# Tuning a nanobody against a streptococcal DJ-1/PfpI domain protein

The target is a DJ-1/PfpI domain-containing protein from Streptococcus, possibly just one domain of it.

Target sequence: MKKVLCIIYPNFSLYEITTLTSTLALSFDITIDYVASENSIVVSEDGLSCQPTKTLNQIRIEDYSCVILPGMVNIGPALQDEKLISFLRSLNEQDILIAAISSSGKFQSKSCPAR

Starting binder, a 119-residue nanobody: QVQLVESGGGLVQAGGTLKLSCAASGSSLRVWDLAWYRQAPGKQRELVASITSGGRTNYADSVKGRFTISKDNAENTLYLRMNSLKPEDTAVYYCKAHLNIVRYDLEYWGQGTQVTVSS

Structure prediction before any mutation:
Amino acid sequence: MKKVLCIIYPNFSLYEITTLTSTLALSFDITIDYVASENSIVVSEDGLSCQPTKTLNQIRIEDYSCVILPGMVNIGPALQDEKLISFLRSLNEQDILIAAISSSGKFQSKSCPAR
Amino acid sequence: QVQLVESGGGLVQAGGTLKLSCAASGSSLRVWDLAWYRQAPGKQRELVASITSGGRTNYADSVKGRFTISKDNAENTLYLRMNSLKPEDTAVYYCKAHLNIVRYDLEYWGQGTQVTVSS
Repeated sequence: MKKVLCIIYPNFSLYEITTLTSTLALSFDITIDYVASENSIVVSEDGLSCQPTKTLNQIRIEDYSCVILPGMVNIGPALQDEKLISFLRSLNEQDILIAAISSSGKFQSKSCPAR
Repeated sequence: QVQLVESGGGLVQAGGTLKLSCAASGSSLRVWDLAWYRQAPGKQRELVASITSGGRTNYADSVKGRFTISKDNAENTLYLRMNSLKPEDTAVYYCKAHLNIVRYDLEYWGQGTQVTVSS
């Protein structure tokens, strides 16, 4: 039975994912790995200290049926995390279900696009 | 906030050489798809050269064999070495960084640096 991978990172929107994660864990008895780039505490947008269950270098994407991507207000800090960004890029080439949950904030960012 | 700053442009005689630099801050260029574009007066901006995060390069036909795109991840800087310059290479040269990940399609541009090739 395949697990679900939930990516966590500084200031992720915890409230956006809780209904989905509780349904998966409690109604379907699915194991969720909460994965961060490093083995250190990740603090959610609303201040909850979260210990990841695994790090990005401890997982194989083939073990998961779905990836949950919580929202974030500002992608800027995440852009400095090469391991996280490399993983997110790799998902473009994976045949895996991605649940990208958005907050009210928008994250499209361009400096000066060509005409 | 990602910022790109080009430098190294100037006036050069035909047949000359220039090396453009694009210094980046706010993210590591290692994970981005990078490119040089140029725009001559009255023309549309056109791709000159690109390098993917994995290192694969591509060049416009008009510059193949004369221009070389490269990067230095330690200095977080993209380069364009331009040899055998022609008056038709006269343009403002722009550095671009592109990152496509789930829910984000991010594109950043520098301000441009002028290259003028006199006959």

The site centres on a helical stretch of the target, where nonpolar I75, L79, I85 and L88 lie among charged E82 and R89. Target loop residues K106 to S109 also contribute. Numbering is sequential along each chain and follows no antibody scheme.

All structures and binding effects here come from computer prediction, not from experiment. Each mutant is built on and compared with the current lead, initially the starting binder.

## I to R at position 101

Binder I101, in the CDR3 loop, rests against target L88 and R89. Does arginine make the binder less sticky?

Prediction: Yes, far less sticky. No reliable bound arrangement emerges, plausibly because a positive charge suits neither leucine nor another arginine. The lead stays.

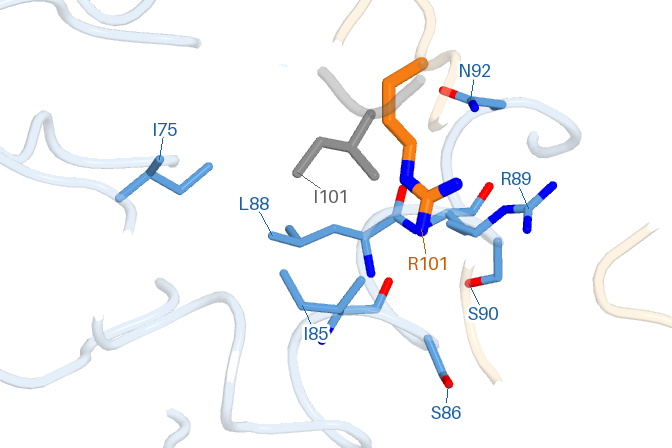
I to R at position 101, overlaid on the earlier pose near target L88 and R89, with the old side chain gray, the new one orange and target residues blue. Each close-up shows one of several predicted models, with close polar atoms joined by dashes; only those that persist from model to model count as bonds in the text.

## G to D at position 26, D to E at position 33

In CDR1, G26 grazes target L79 and Q80, while D33 forms a salt bridge with target R89. Is this pair an upgrade?

Prediction: No, a large downgrade. The complex cannot be modelled confidently, so contacts cannot show which change is responsible.

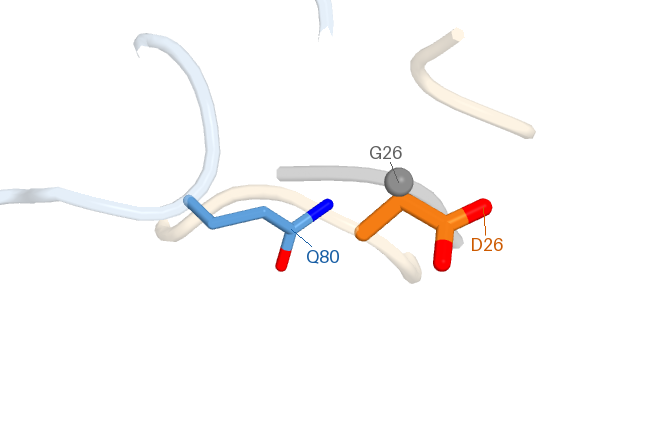
G to D at position 26, beside target Q80.

## R to K at position 30, Y to E at position 104

R30 in CDR1 makes a salt bridge to target E82, and Y104 in CDR3 lies against target I75 and F107. Suppose both change: what happens to binding?

Prediction: Probably very little, and the lead stays. K30 only brushes target E82, and E104 only brushes target I75, suggesting that neither original side chain gives much net benefit.

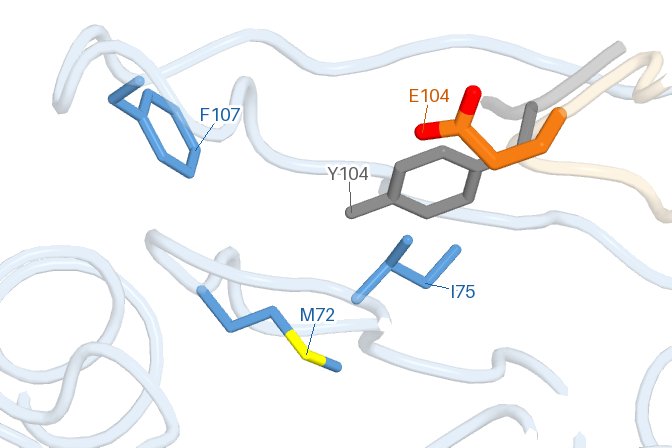
Y to E at position 104, with target M72, I75 and F107.

## V to P at position 102, R to M at position 103

In CDR3, V102 touches target L69 and I98. R103 hydrogen-bonds to the backbone of target P70 and I101 and touches target S102. Could these changes boost binding?

Prediction: Yes, they likely do, and this mutant becomes the lead. P102 keeps valine's partners and adds target L88 and L91, while M103 meets target A100. Fuller nonpolar packing may outweigh the lost hydrogen bonds, though neither change is tested alone.

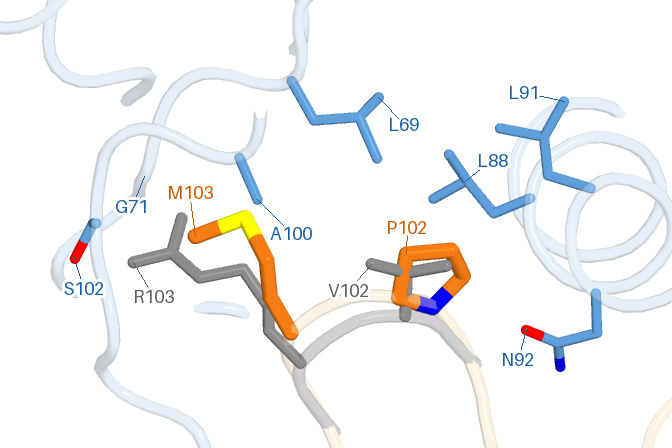
V to P at position 102 and R to M at position 103, with target L69, L88, L91 and A100.

## Y to A at position 104

Binder Y104 now touches target I75 and hydrogen-bonds to the backbone of target M72. Would you rate alanine positive, negative or null for affinity?

Prediction: Positive, most likely, and the change is kept. A104 makes only faint contact, but binder M103 trades target A100 for L88 and gains a backbone hydrogen bond with target F107. A small side chain may let CDR3 settle against the target loop.

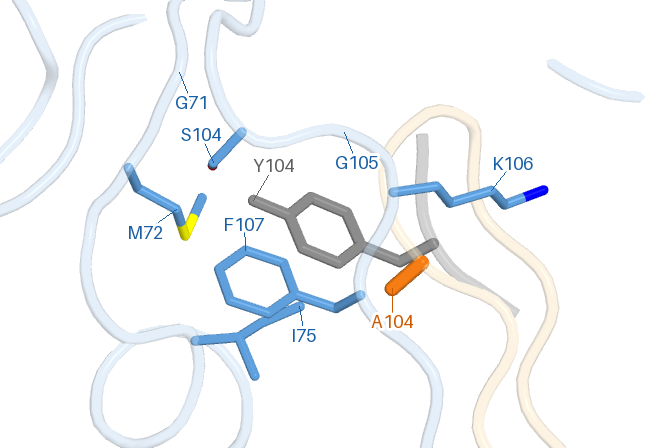
Y to A at position 104, with target M72, I75, K106 and F107.

## I to Q at position 101, Y to T at position 108

In CDR3, I101 contacts target L88 and R89, and Y108 contacts target S109. Does this mutant become less sticky?

Prediction: Yes, much less, with no dependable pose. Losing a nonpolar residue at 101 would fit the arginine result, but the threonine may also matter.

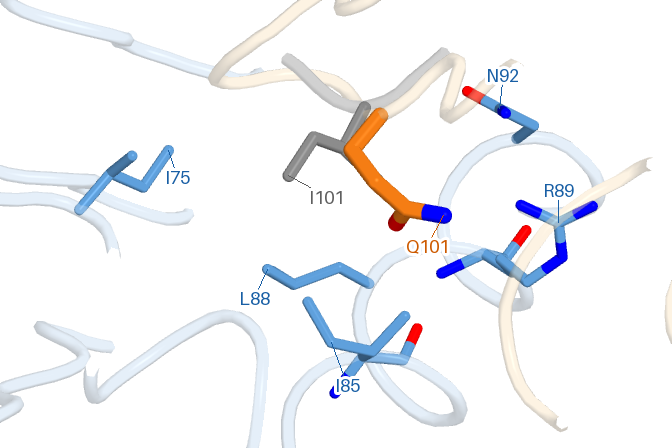
I to Q at position 101, near target L88 and R89.

## L to Q at position 99, N to P at position 100

In CDR3, L99 sits against target I85 and R89. N100 hydrogen-bonds to target K106 and, through its backbone, to target N92. Is this an upgrade on the current lead?

Prediction: No, a steep downgrade. Q99 keeps its partners and even hydrogen-bonds to target R89, but P100 has no bond to target K106, and binder M103 loses its backbone bond. Burying a polar group or stiffening the loop could be the cost.

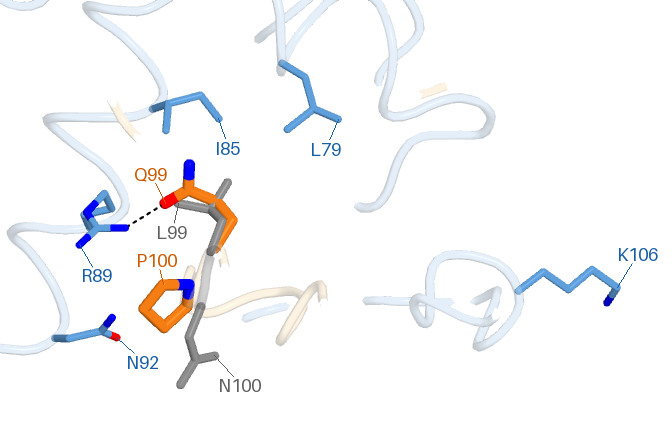
L to Q at position 99 and N to P at position 100, with target I85, R89, N92 and K106.

## S to V at position 27, L to N at position 106

S27 in CDR1 hydrogen-bonds to the backbone of target L79. L106 in CDR3 nestles among target L79, F107, Q108 and S109. If both are replaced, how does binding respond?

Prediction: It probably weakens greatly. V27 touches target L79 without the hydrogen bond, N106 finds no lasting contact, and binder M103 and D105 lose their backbone bonds to target F107. Leucine may help hold those backbones together, although the two changes cannot be separated.

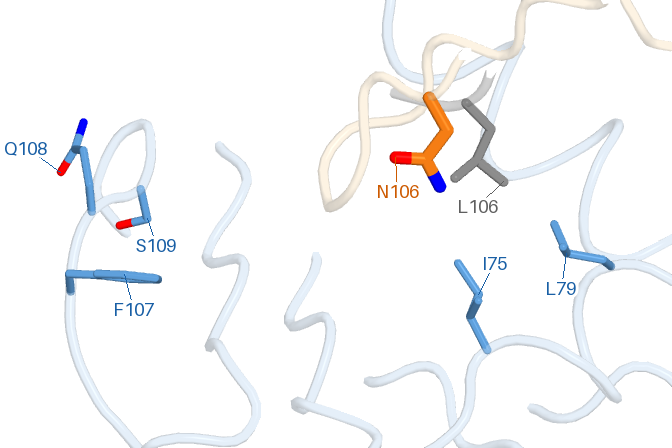
L to N at position 106, with target L79, F107, Q108 and S109.

## N to I at position 100

Binder N100 bonds to target K106 and N92. Could isoleucine strengthen binding?

Prediction: No, binding likely stays level, and the lead stands. The bond to target K106 goes, apparently at little cost, while the backbone still reaches target N92.

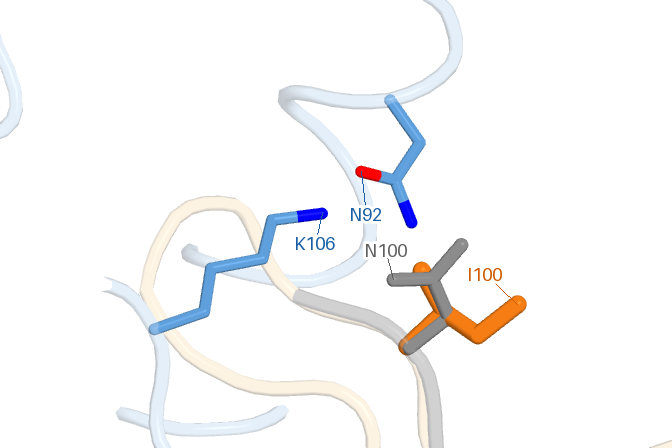
N to I at position 100, with target N92 and K106.

## D to E at position 33, L to F at position 106

Binder D33 pairs with target R89, and binder L106 touches target L79 and F107 to S109. Are these larger side chains positive, negative or null for affinity?

Prediction: Strongly negative, most likely. The salt bridge survives and F106 still packs, but binder M103, D105 and E107 lose backbone bonds to target F107 and S109. Extra bulk at either position may push the backbones apart.

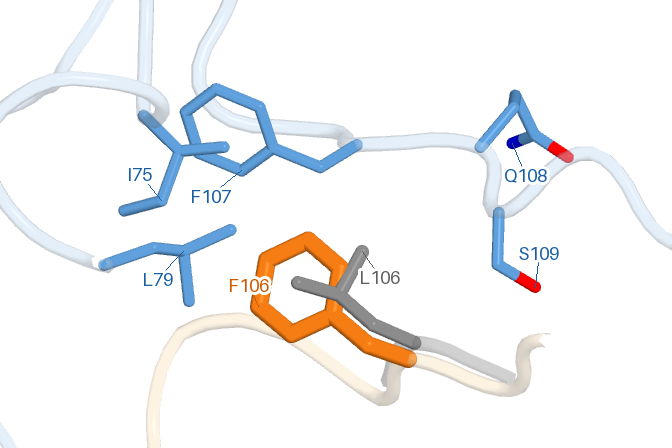
L to F at position 106, with target I75, L79, F107 and S109.

## S to P at position 28, R to N at position 30

Both CDR1 residues engage target E82, S28 by a hydrogen bond and R30 by a salt bridge. Does the binder lose stickiness with these changes?

Prediction: No, it becomes stickier, and this mutant takes the lead. P28 lies against target Q80 and E82, N30 hydrogen-bonds to that same glutamate, and binder I101 gains a backbone bond to target K106. Proline may steady CDR1, but the credit belongs to the pair.

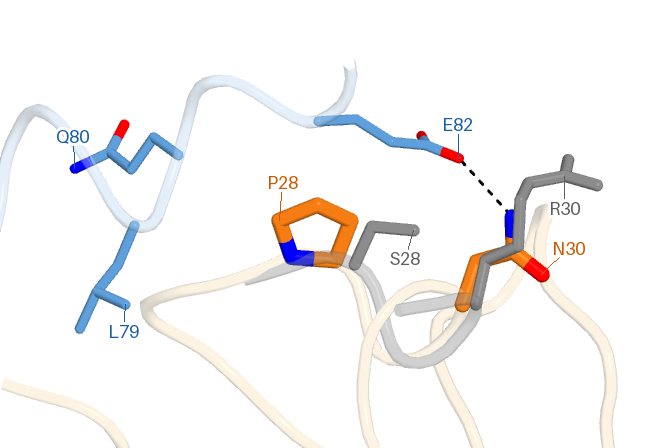
S to P at position 28 and R to N at position 30, with target L79, Q80 and E82.

## N to H at position 100

Binder N100 still bonds to target N92 and K106. Is histidine an upgrade?

Prediction: No, a sideways move, so asparagine stays. The backbone bond to target N92 persists. Binder positions 100 and 101 both let go of target K106, which again seems dispensable.

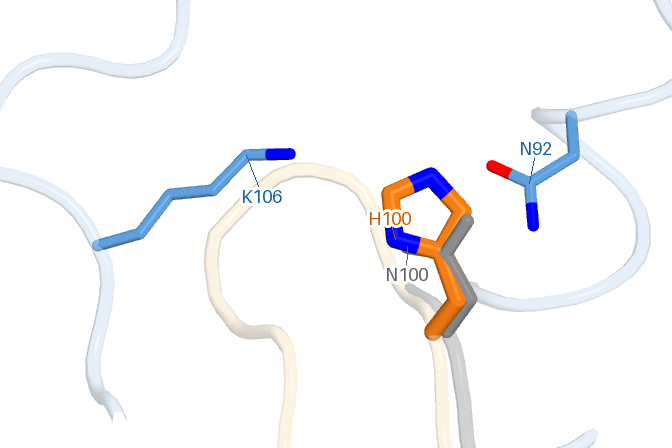
N to H at position 100, with target N92 and K106.

## A to Y at position 104

Binder A104 now rests on target F107. Suppose tyrosine returns: what happens to binding?

Prediction: It probably weakens. Y104 regains target M72 and I75, but binder M103 leaves target L88 and the bonds to target K106 disappear. The ring seems to win contacts at the expense of the loop's overall fit.

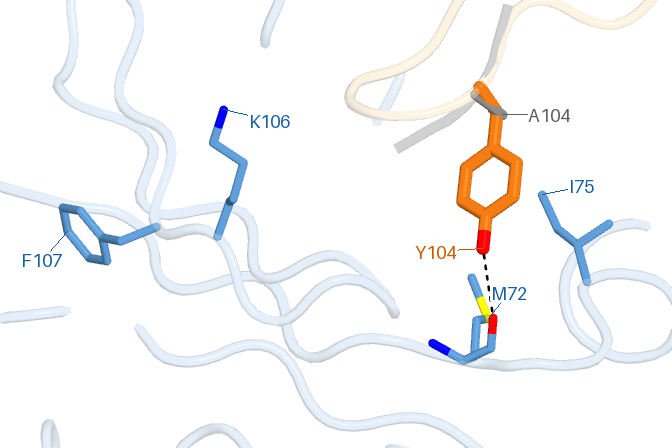
A to Y at position 104, with target M72, I75 and F107.

## L to R at position 99

Binder L99 leans on target I85 and R89. Could arginine boost binding?

Prediction: No, it likely reduces binding sharply, and no convincing complex forms. As at position 101, a positive charge probably fits poorly between a nonpolar surface and target R89.

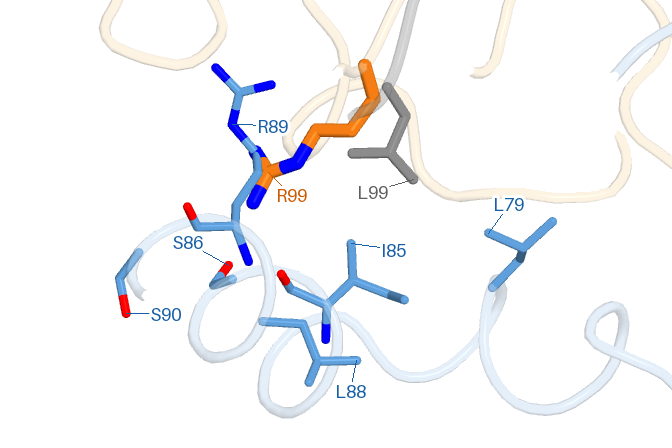
L to R at position 99, overlaid on the earlier pose near target I85 and R89.

## P to N at position 28, D to L at position 105

Binder P28 touches target Q80 and E82, while D105 in CDR3 pairs backbone to backbone with target F107. How would you rate this mutant for affinity: positive, negative or null?

Prediction: Negative, most likely. N28 hydrogen-bonds to target E82, but L105 has no stable contact and binder M103 also loses its bond to target F107. Disturbed backbone pairing is a plausible cause, as is the loss of proline.

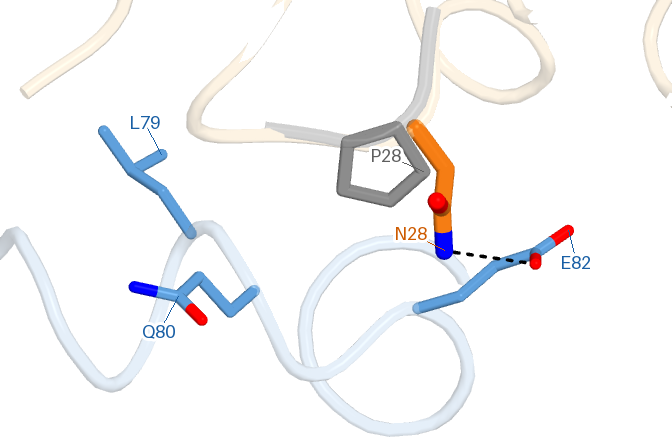
P to N at position 28, with target L79, Q80 and E82.

## N to K at position 30, A to I at position 104

Binder N30 hydrogen-bonds to target E82, and binder A104 touches target F107. Is this mutant less sticky?

Prediction: Yes, far less. K30 makes a salt bridge with target E82 and I104 reaches target I75, yet binder P102 loses target L69 and L88, and binder L99 loses target R89. Crowding at 104 would fit the tyrosine result, though it is not isolated here.

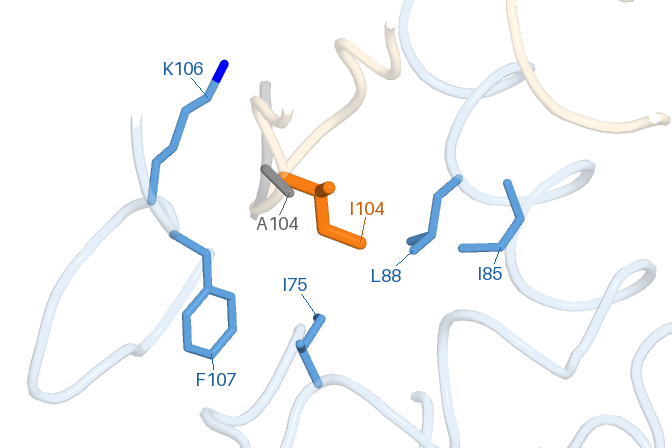
A to I at position 104, with target I75, L88 and F107.

## N to D at position 100

Binder N100 offers a neutral amide to target K106 and its backbone to target N92. Is aspartate an upgrade?

Prediction: No, a sideways move that leaves the lead unchanged. D100 keeps the backbone bond and forms a salt bridge with target K106. The attraction may only repay the cost of drawing both charges away from water.

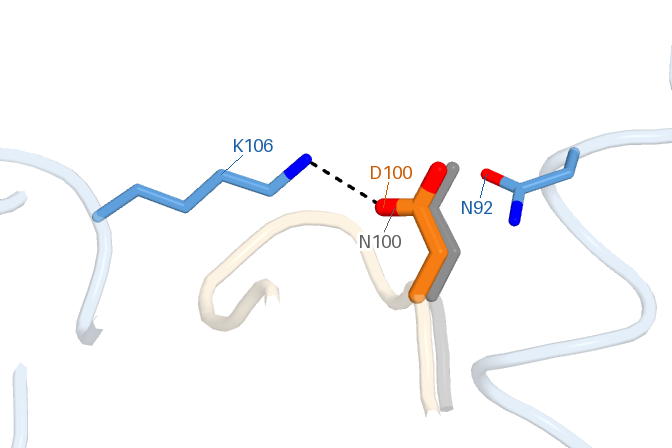
N to D at position 100, with target N92 and K106.

## H to W at position 98, A to W at position 104

In CDR3, H98 skims target R89 and A104 contacts target F107. Suppose both become tryptophan: what happens to binding?

Prediction: It probably weakens greatly. W98 remains peripheral, while W104 spreads across target M72, I75, A78, L79, I85, L88 and F107. However, binder P102 loses target L69 and the bonds to target K106 vanish. Either bulky ring may distort CDR3, so more contact need not mean a better fit.

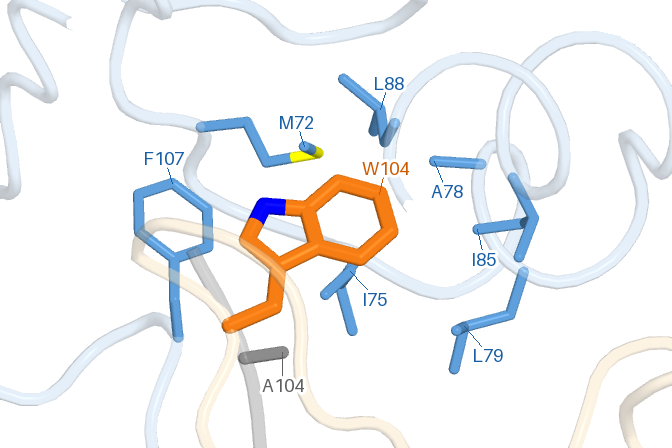
A to W at position 104, with target M72, I75, L79, I85, L88 and F107.

## The resulting design

The best design overall is: QVQLVESGGGLVQAGGTLKLSCAASGSPLNVWDLAWYRQAPGKQRELVASITSGGRTNYADSVKGRFTISKDNAENTLYLRMNSLKPEDTAVYYCKAHLNIPMADLEYWGQGTQVTVSS

It carries S to P at position 28, R to N at position 30, V to P at position 102, R to M at position 103 and Y to A at position 104. It is predicted to bind far better than the starting binder, with a confidently modelled interface.

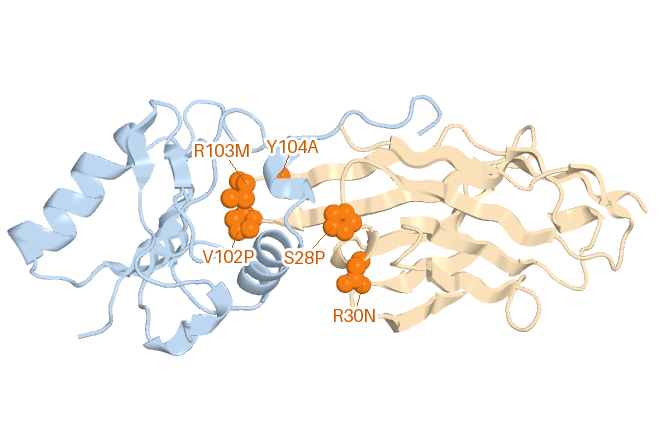
The final complex, with the target pale blue, the binder pale orange and the changed side chains as orange spheres.

## What this target wants from a binder

The predictions favor a largely nonpolar CDR3. Binder L99 and I101 cover target I85, L88 and R89, the P102 and M103 pair fills the patch around target L69 and L88, and L106 lies between target L79 and the target loop. A small alanine at binder position 104 appears to help M103 pair its backbone with target F107, as D105 also does.

In CDR1, the predictions favor P28 together with N30 beside target E82. Binder S27, which bonds to target L79, and D33, which pairs with target R89, seem worth keeping, though neither is changed alone. Binder position 100 is tolerant: asparagine, isoleucine, histidine and aspartate fare alike, while proline appears only in a much poorer double mutant.

The predictions argue against arginine at binder positions 99 and 101 and against bulk at 104. With less certainty, because the evidence comes from paired changes, they also disfavor glutamine at 99 or 101 and replacing L106. Above all, they favor preserving the packing and backbone pairing of CDR3 over adding a salt bridge or a larger side chain.